Reshaping a minibinder against FliJ

A phenylalanine stands out among the aliphatic and polar side chains on one helical face of the target, the flagellar protein FliJ from Cohaesibacter. A 72-residue minibinder lays two helices along this face. All structures and outcomes here are computer predictions, and none has been measured.

Target sequence: MSQRLNRMRVLLKAQEQMQRNAQRAVDKASKELDYLRQKEMELLSLMSDGDPLLVNALMNSHVNQIRQVNQRKNDMQDALETLKSETRKQAVFMEAVKRMASVLEQEERSEAEKKNHQEIIEQTAYQSEGL

Starting binder: MRPESPSDDDLDELLREIERAYRFAASMSHSRPDDSPPPPDDHDGVDPVRAFVPALIRFRRISRRLIRALFS

Predicted starting complex, target first:
Amino acid sequence: MSQRLNRMRVLLKAQEQMQRNAQRAVDKASKELDYLRQKEMELLSLMSDGDPLLVNALMNSHVNQIRQVNQRKNDMQDALETLKSETRKQAVFMEAVKRMASVLEQEERSEAEKKNHQEIIEQTAYQSEGL
Amino acid sequence: MRPESPSDDDLDELLREIERAYRFAASMSHSRPDDSPPPPDDHDGVDPVRAFVPALIRFRRISRRLIRALFS
Repeated sequence: MSQRLNRMRVLLKAQEQMQRNAQRAVDKASKELDYLRQKEMELLSLMSDGDPLLVNALMNSHVNQIRQVNQRKNDMQDALETLKSETRKQAVFMEAVKRMASVLEQEERSEAEKKNHQEIIEQTAYQSEGL
Repeated sequence: MRPESPSDDDLDELLREIERAYRFAASMSHSRPDDSPPPPDDHDGVDPVRAFVPALIRFRRISRRLIRALFS
């Protein structure tokens, strides 16, 4: 029991660490997606609000930059959605491990209570047989 | 036909494998330690995000193996 509980506790700690790692990865990817969205809007604004002569002279470069940013944005959005889905699955699994560890902790506590109670009964019976 | 119950050495190896897996994932989510200056171009690419998904799946698979072994 106690060795199985100790191993389950190590597993639970690893689950909690992996969940934190996954959430940090989600947060970092979300910030990168925001950056790409901002860059896309900046490039589109430059084409619509910029000096017509400058915009015309840079047209091929701007189109290529918008295409690249849009592709990176779409790739990141898809990857982030997949990561969010797997992070949610990991959170569900971690909660299941928590419940299993809690059951094992309760079983160990209950066994310790039974053992302590039995020792009190045996000690009391021994003392009452004094003579 | 079923194998014998796993030994303590088998269980400890699974725990080490689990520990390596989450430490590997930690290095992927941070790219650098907190005390290090960030690289000038650390907003580069979808590859770390894509790689994190298989790491989560493998971590969960190894964890299920350990749980099955603990209750076998």

Each candidate changes the binder and is compared with the current lead, which at first is the starting design.

Binder S29, in the first helix, only grazes target N21, A25 and K28. Is S29->V bad news for predicted binding? No, it is good news, and this candidate becomes the current lead. Valine rests against target N21, R24 and A25, probably because its branched, nonpolar side chain fills space that serine leaves open.

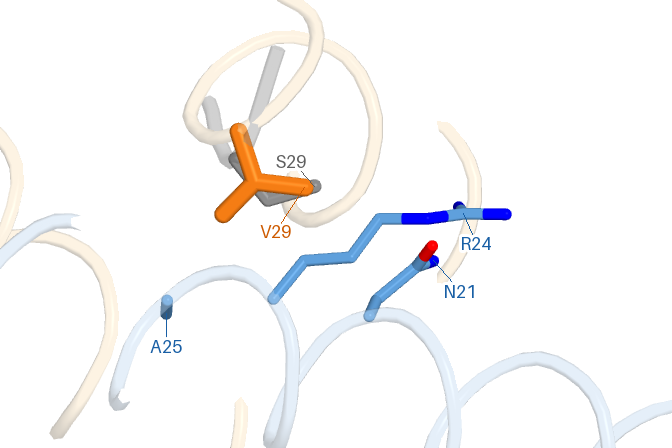
Binder S29->V beside target N21, R24 and A25, with the old side chain gray, the new one orange and the target blue. In every panel, a dashed line is a polar contact in that particular model; the text follows the consensus of the predictions, so the two can differ.

In the second helix, binder L56 touches target M18, E86 and Q90, while S63 hydrogen-bonds to target Q15 and touches F93. Do L56->F and S63->F compromise predicted binding? Yes, they do. Both rings reach more of the target, but the Q15 hydrogen bond disappears. That loss or the added bulk may be responsible, and the two changes cannot be separated.

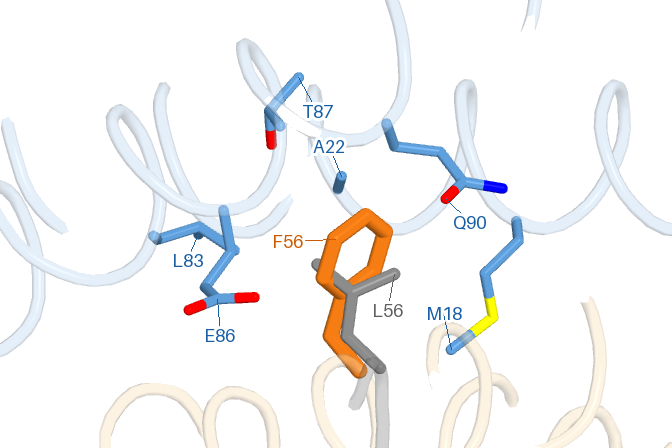
Binder L56->F with target M18, A22, L83, E86, T87 and Q90.

Binder R60 forms a salt bridge with target E86 and touches F93; binder I67 meets target L11, F93 and M100. What is the modelled outcome of R60->S with I67->V? No meaningful shift, so the lead stays. Serine hydrogen-bonds to target Q90, perhaps offsetting the lost bridge, and valine keeps F93 and M100.

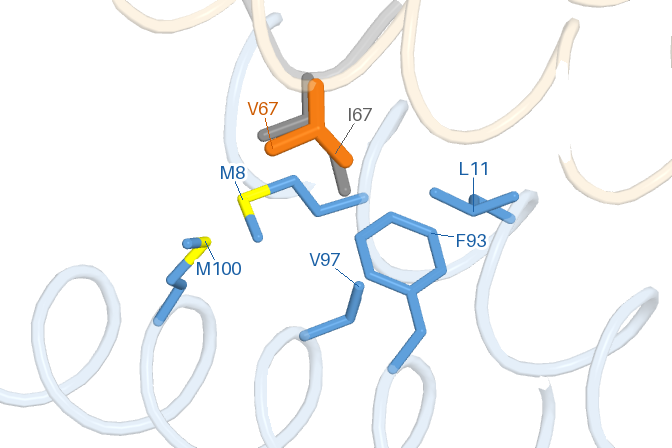
Binder I67->V with target L11, F93 and M100.

Binder R64 leans on target F93. Is R64->Y bad news for predicted binding? It is neither good nor bad. Tyrosine leans on the same ring, apparently serving as well as arginine's long stem.

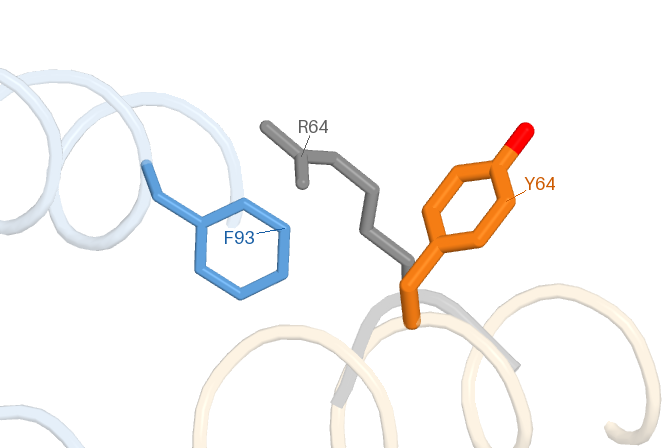
Binder R64->Y beside target F93.

Binder D12 makes a salt bridge with target R7, and binder L70 lies against target R4, R7 and M8. Do D12->E and L70->F compromise computed binding? Yes. Glutamate finds no steady partner despite keeping the charge, while phenylalanine stays against R7 and M8 and makes a backbone hydrogen bond with R4. Binder L15 also loses target R7, so a looser hold on that arginine may explain the decline.

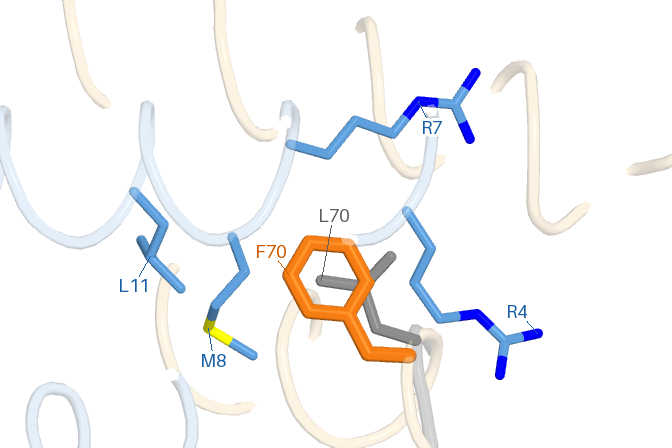
Binder L70->F with target R4, R7, M8 and L11.

Binder A25 touches target M18, and the binder's loop residue S31 just brushes target K28. What do A25->W and S31->E do to predicted binding? They reduce it. Tryptophan lies against target R24 and A25 instead, and glutamate makes no lasting contact. Binder L11, D12 and L15 all lose target R7, suggesting that the first helix shifts, possibly to accommodate the ring.

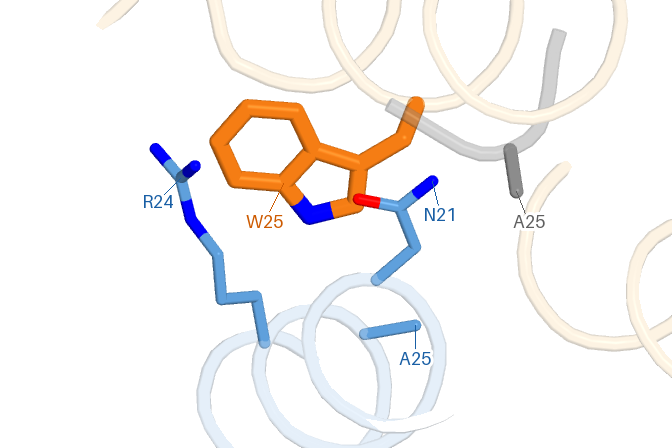
Binder A25->W with target N21, R24 and A25, the old binder laid onto the new pose.

Binder Y22 covers target A14, Q17 and M18, and binder L56 meets target M18, E86 and Q90. Are Y22->H and L56->R bad news for predicted binding? Yes, very bad. No reliable bound arrangement emerges, leaving no contacts to interpret. Placing histidine and a charged arginine around the nonpolar M18 together may be too costly.

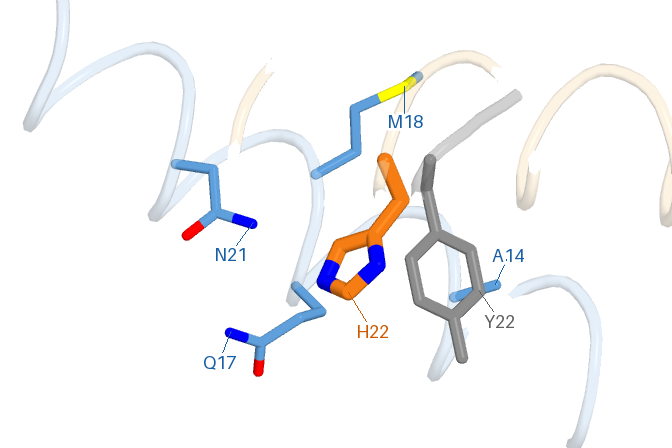
Binder Y22->H with target A14, Q17, M18 and N21.

Binder V46, in the loop, touches target D75 and M76. Does V46->T compromise modelled binding? No, it matches the lead. Threonine has no steady contact with the target, which suggests this loop position contributes little.

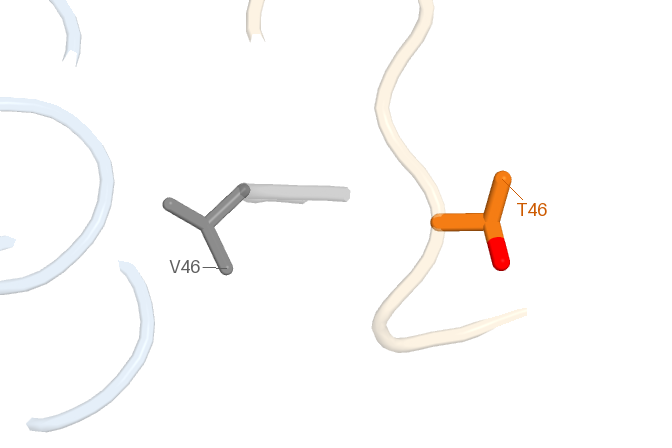
Binder V46->T, the old binder laid onto the new pose, with no target residue near enough to draw.

Binder V53 sits against target T82 and L83, and binder S63 hydrogen-bonds to target Q15 beside F93. What is the predicted outcome of V53->A with S63->R? A large reduction, with no dependable docked structure. Alanine may leave a gap, or arginine may crowd serine's place; either could be responsible.

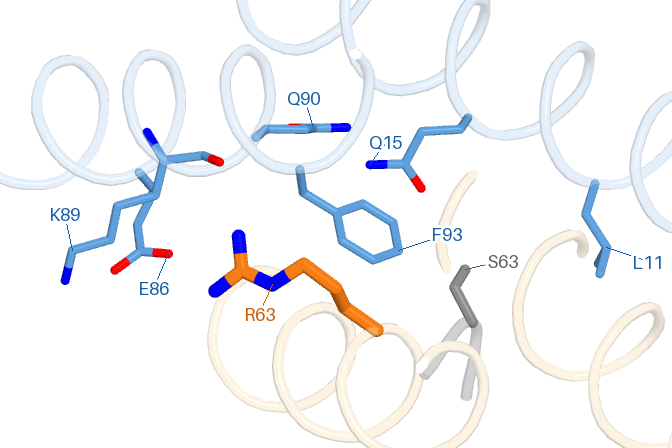
Binder S63->R with target L11, Q15, Q90 and F93.

Binder Y22 lies over target A14, Q17 and M18, and binder V53 against target T82 and L83. Are Y22->L and V53->I bad news for predicted binding? No, they are good news, and both join V29 in the current lead. Leucine keeps tyrosine's partners, while isoleucine also reaches target A79. Nearby, binder F52 gains target M18. Closer nonpolar packing is a plausible reason, though neither change can be credited alone.

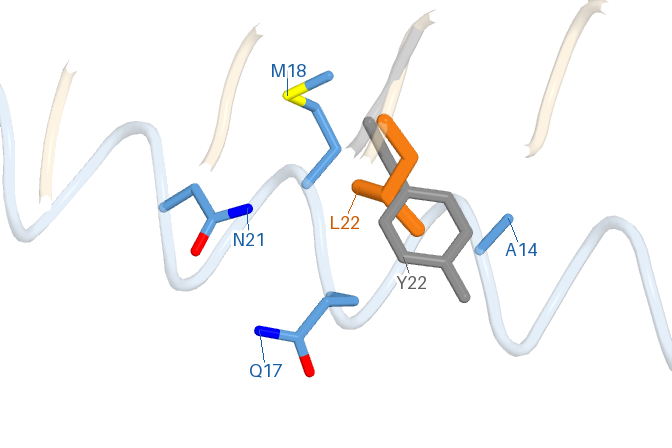
Binder Y22->L with target A14, Q17, M18 and N21.

Binder A25 touches target M18, and binder I67 meets target L11, F93 and M100. Do A25->D and I67->N compromise predicted binding? Yes. Both new residues keep the old partners, but they press polar groups against greasy surfaces, probably shedding water with little in return. Binder R60 also comes close to the like-charged target K89.

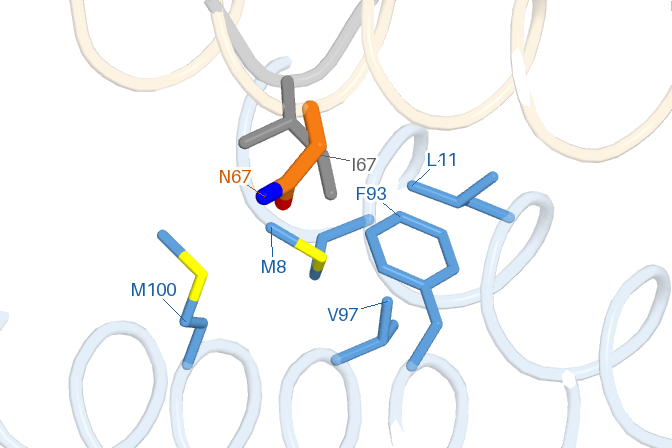
Binder I67->N with target L11, F93 and M100.

Binder F71, near the end of the chain, touches target R4, M8 and L104. What is the computed outcome of F71->Y? No meaningful shift. Tyrosine keeps R4 and M8 and loses L104, so this edge of the interface seems to tolerate a hydroxyl.

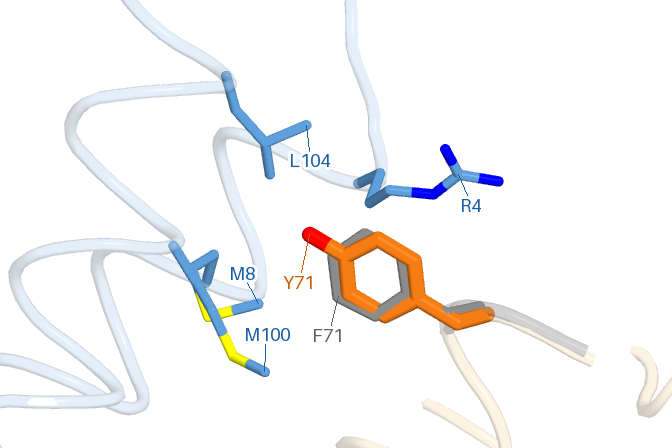
Binder F71->Y with target R4, M8, M100 and L104.

Binder V49 touches target A29, and binder L56 meets target M18, E86 and Q90. Are V49->T and L56->Q bad news for predicted binding? Neither good nor bad. Threonine keeps A29 and glutamine keeps only E86, while binder F59 picks up target Q90, perhaps compensating.

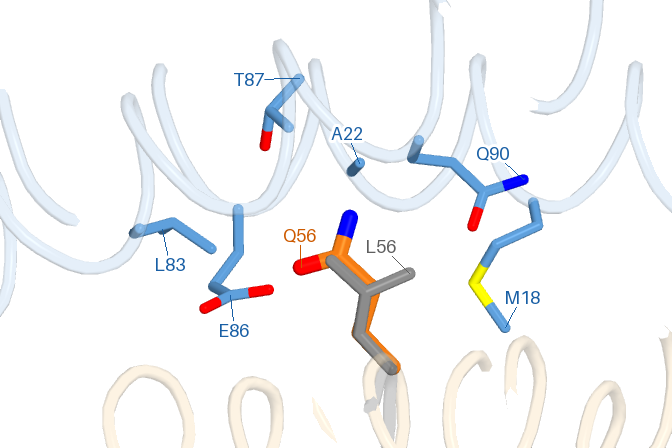
Binder L56->Q with target M18, E86, T87 and Q90.

Binder L22 covers target A14, Q17 and M18, and binder I57 touches target E86. Do L22->V and I57->R compromise modelled binding? No, they match the lead. Valine loses M18 but makes a backbone hydrogen bond with target N21, and arginine forms a salt bridge with E86. These gains and losses may cancel.

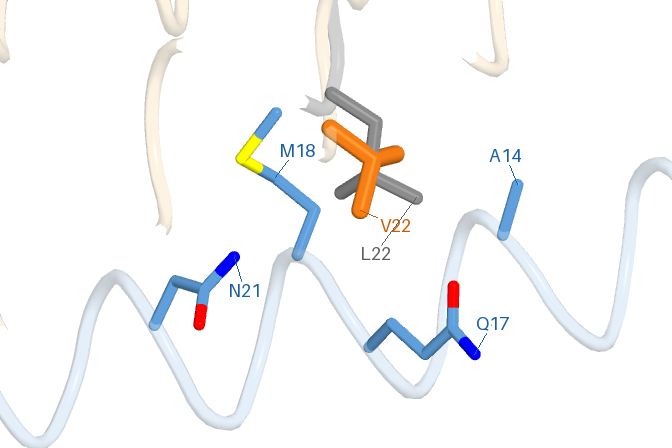
Binder L22->V with target A14, Q17, M18 and N21.

The lead still has L56 against target M18, E86 and Q90. What is the predicted outcome of L56->Q alone? No meaningful shift. Glutamine touches M18 and E86 and hydrogen-bonds to target T87. These partly polar surroundings seem to accept an uncharged side chain near leucine's size.

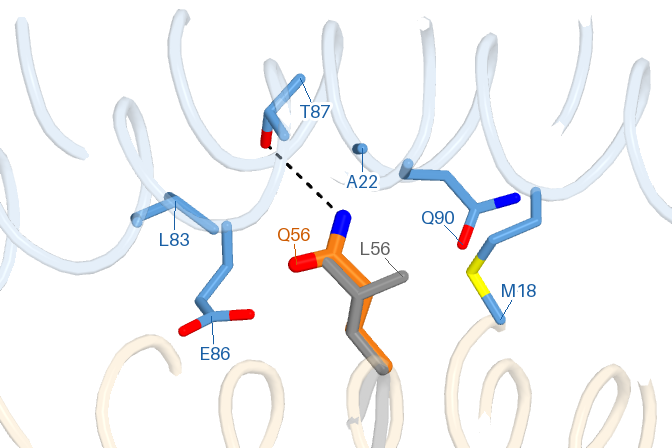
Binder L56->Q with target M18, L83, E86 and T87.

Binder L22 likewise still covers target A14, Q17 and M18. Is L22->V alone bad news for computed binding? It is neither good nor bad. Valine keeps A14 and Q17 without reaching M18, so a smaller aliphatic residue appears sufficient here.

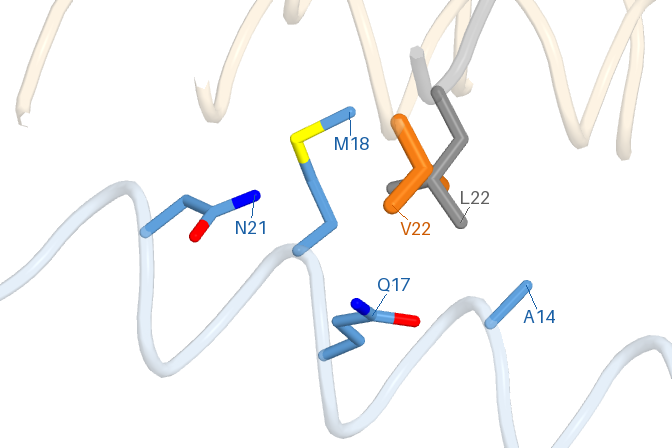
Binder L22->V beside target A14, Q17 and M18.

Binder I57 rests on target E86. Does I57->H compromise predicted binding? No, it matches the lead. Histidine keeps the contact and adds a hydrogen bond to E86. As with arginine, the extra polar interaction brings no clear gain, perhaps because water competes for the glutamate.

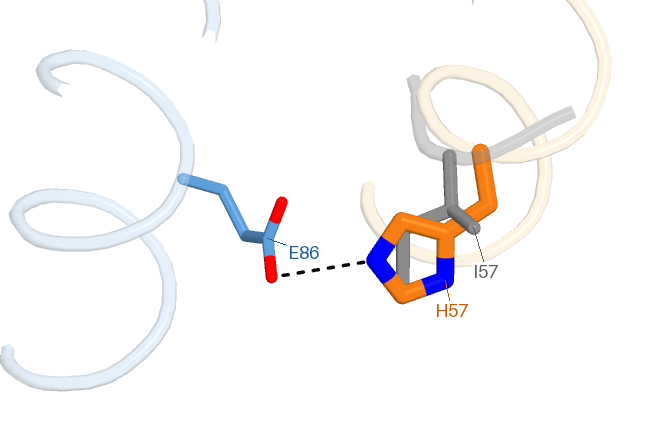
Binder I57->H beside target E86.

The best design overall carries S29->V, Y22->L and V53->I. It is predicted to bind better than the start, with a confidently modelled interface.

Final binder: MRPESPSDDDLDELLREIERALRFAASMVHSRPDDSPPPPDDHDGVDPVRAFIPALIRFRRISRRLIRALFS

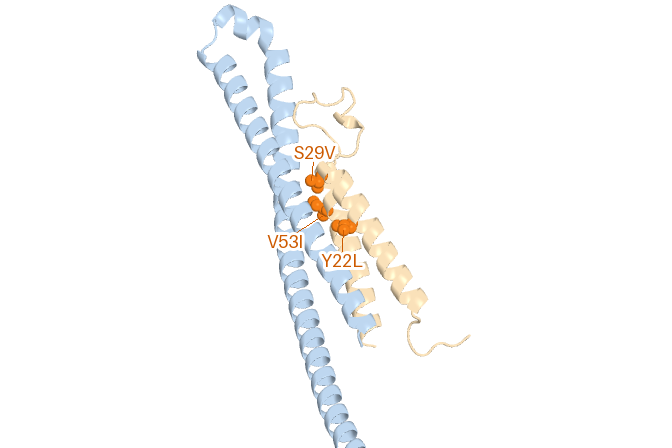
The final complex, with the target pale blue, the binder pale orange and the side chains that differ from the start as orange spheres.

The predictions favor moderately sized nonpolar side chains along this target's helices: valine at binder position 29 against target R24 and A25, leucine or valine at 22 over target A14 and Q17, and isoleucine at 53 against target A79, T82 and L83. Binder F52 and F59 flank target M18 throughout the successive leads, though neither is varied. The favored designs also keep a small alanine at 25, serine at 63 for target Q15, a nonpolar residue at 67 for target F93 and M100, and aspartates at 8 and 12 for target R7.

Binder positions 46, 49, 57, 60, 64 and 71 accept the alternatives tried, as 56 accepts glutamine, but none gives a predicted gain. The predictions disfavor large rings or charges at 25, 56 and 63, histidine at 22, alanine at 53, asparagine at 67, and changes that loosen the hold on target R7. Each warning comes from paired changes, so it marks a risk without singling out a cause.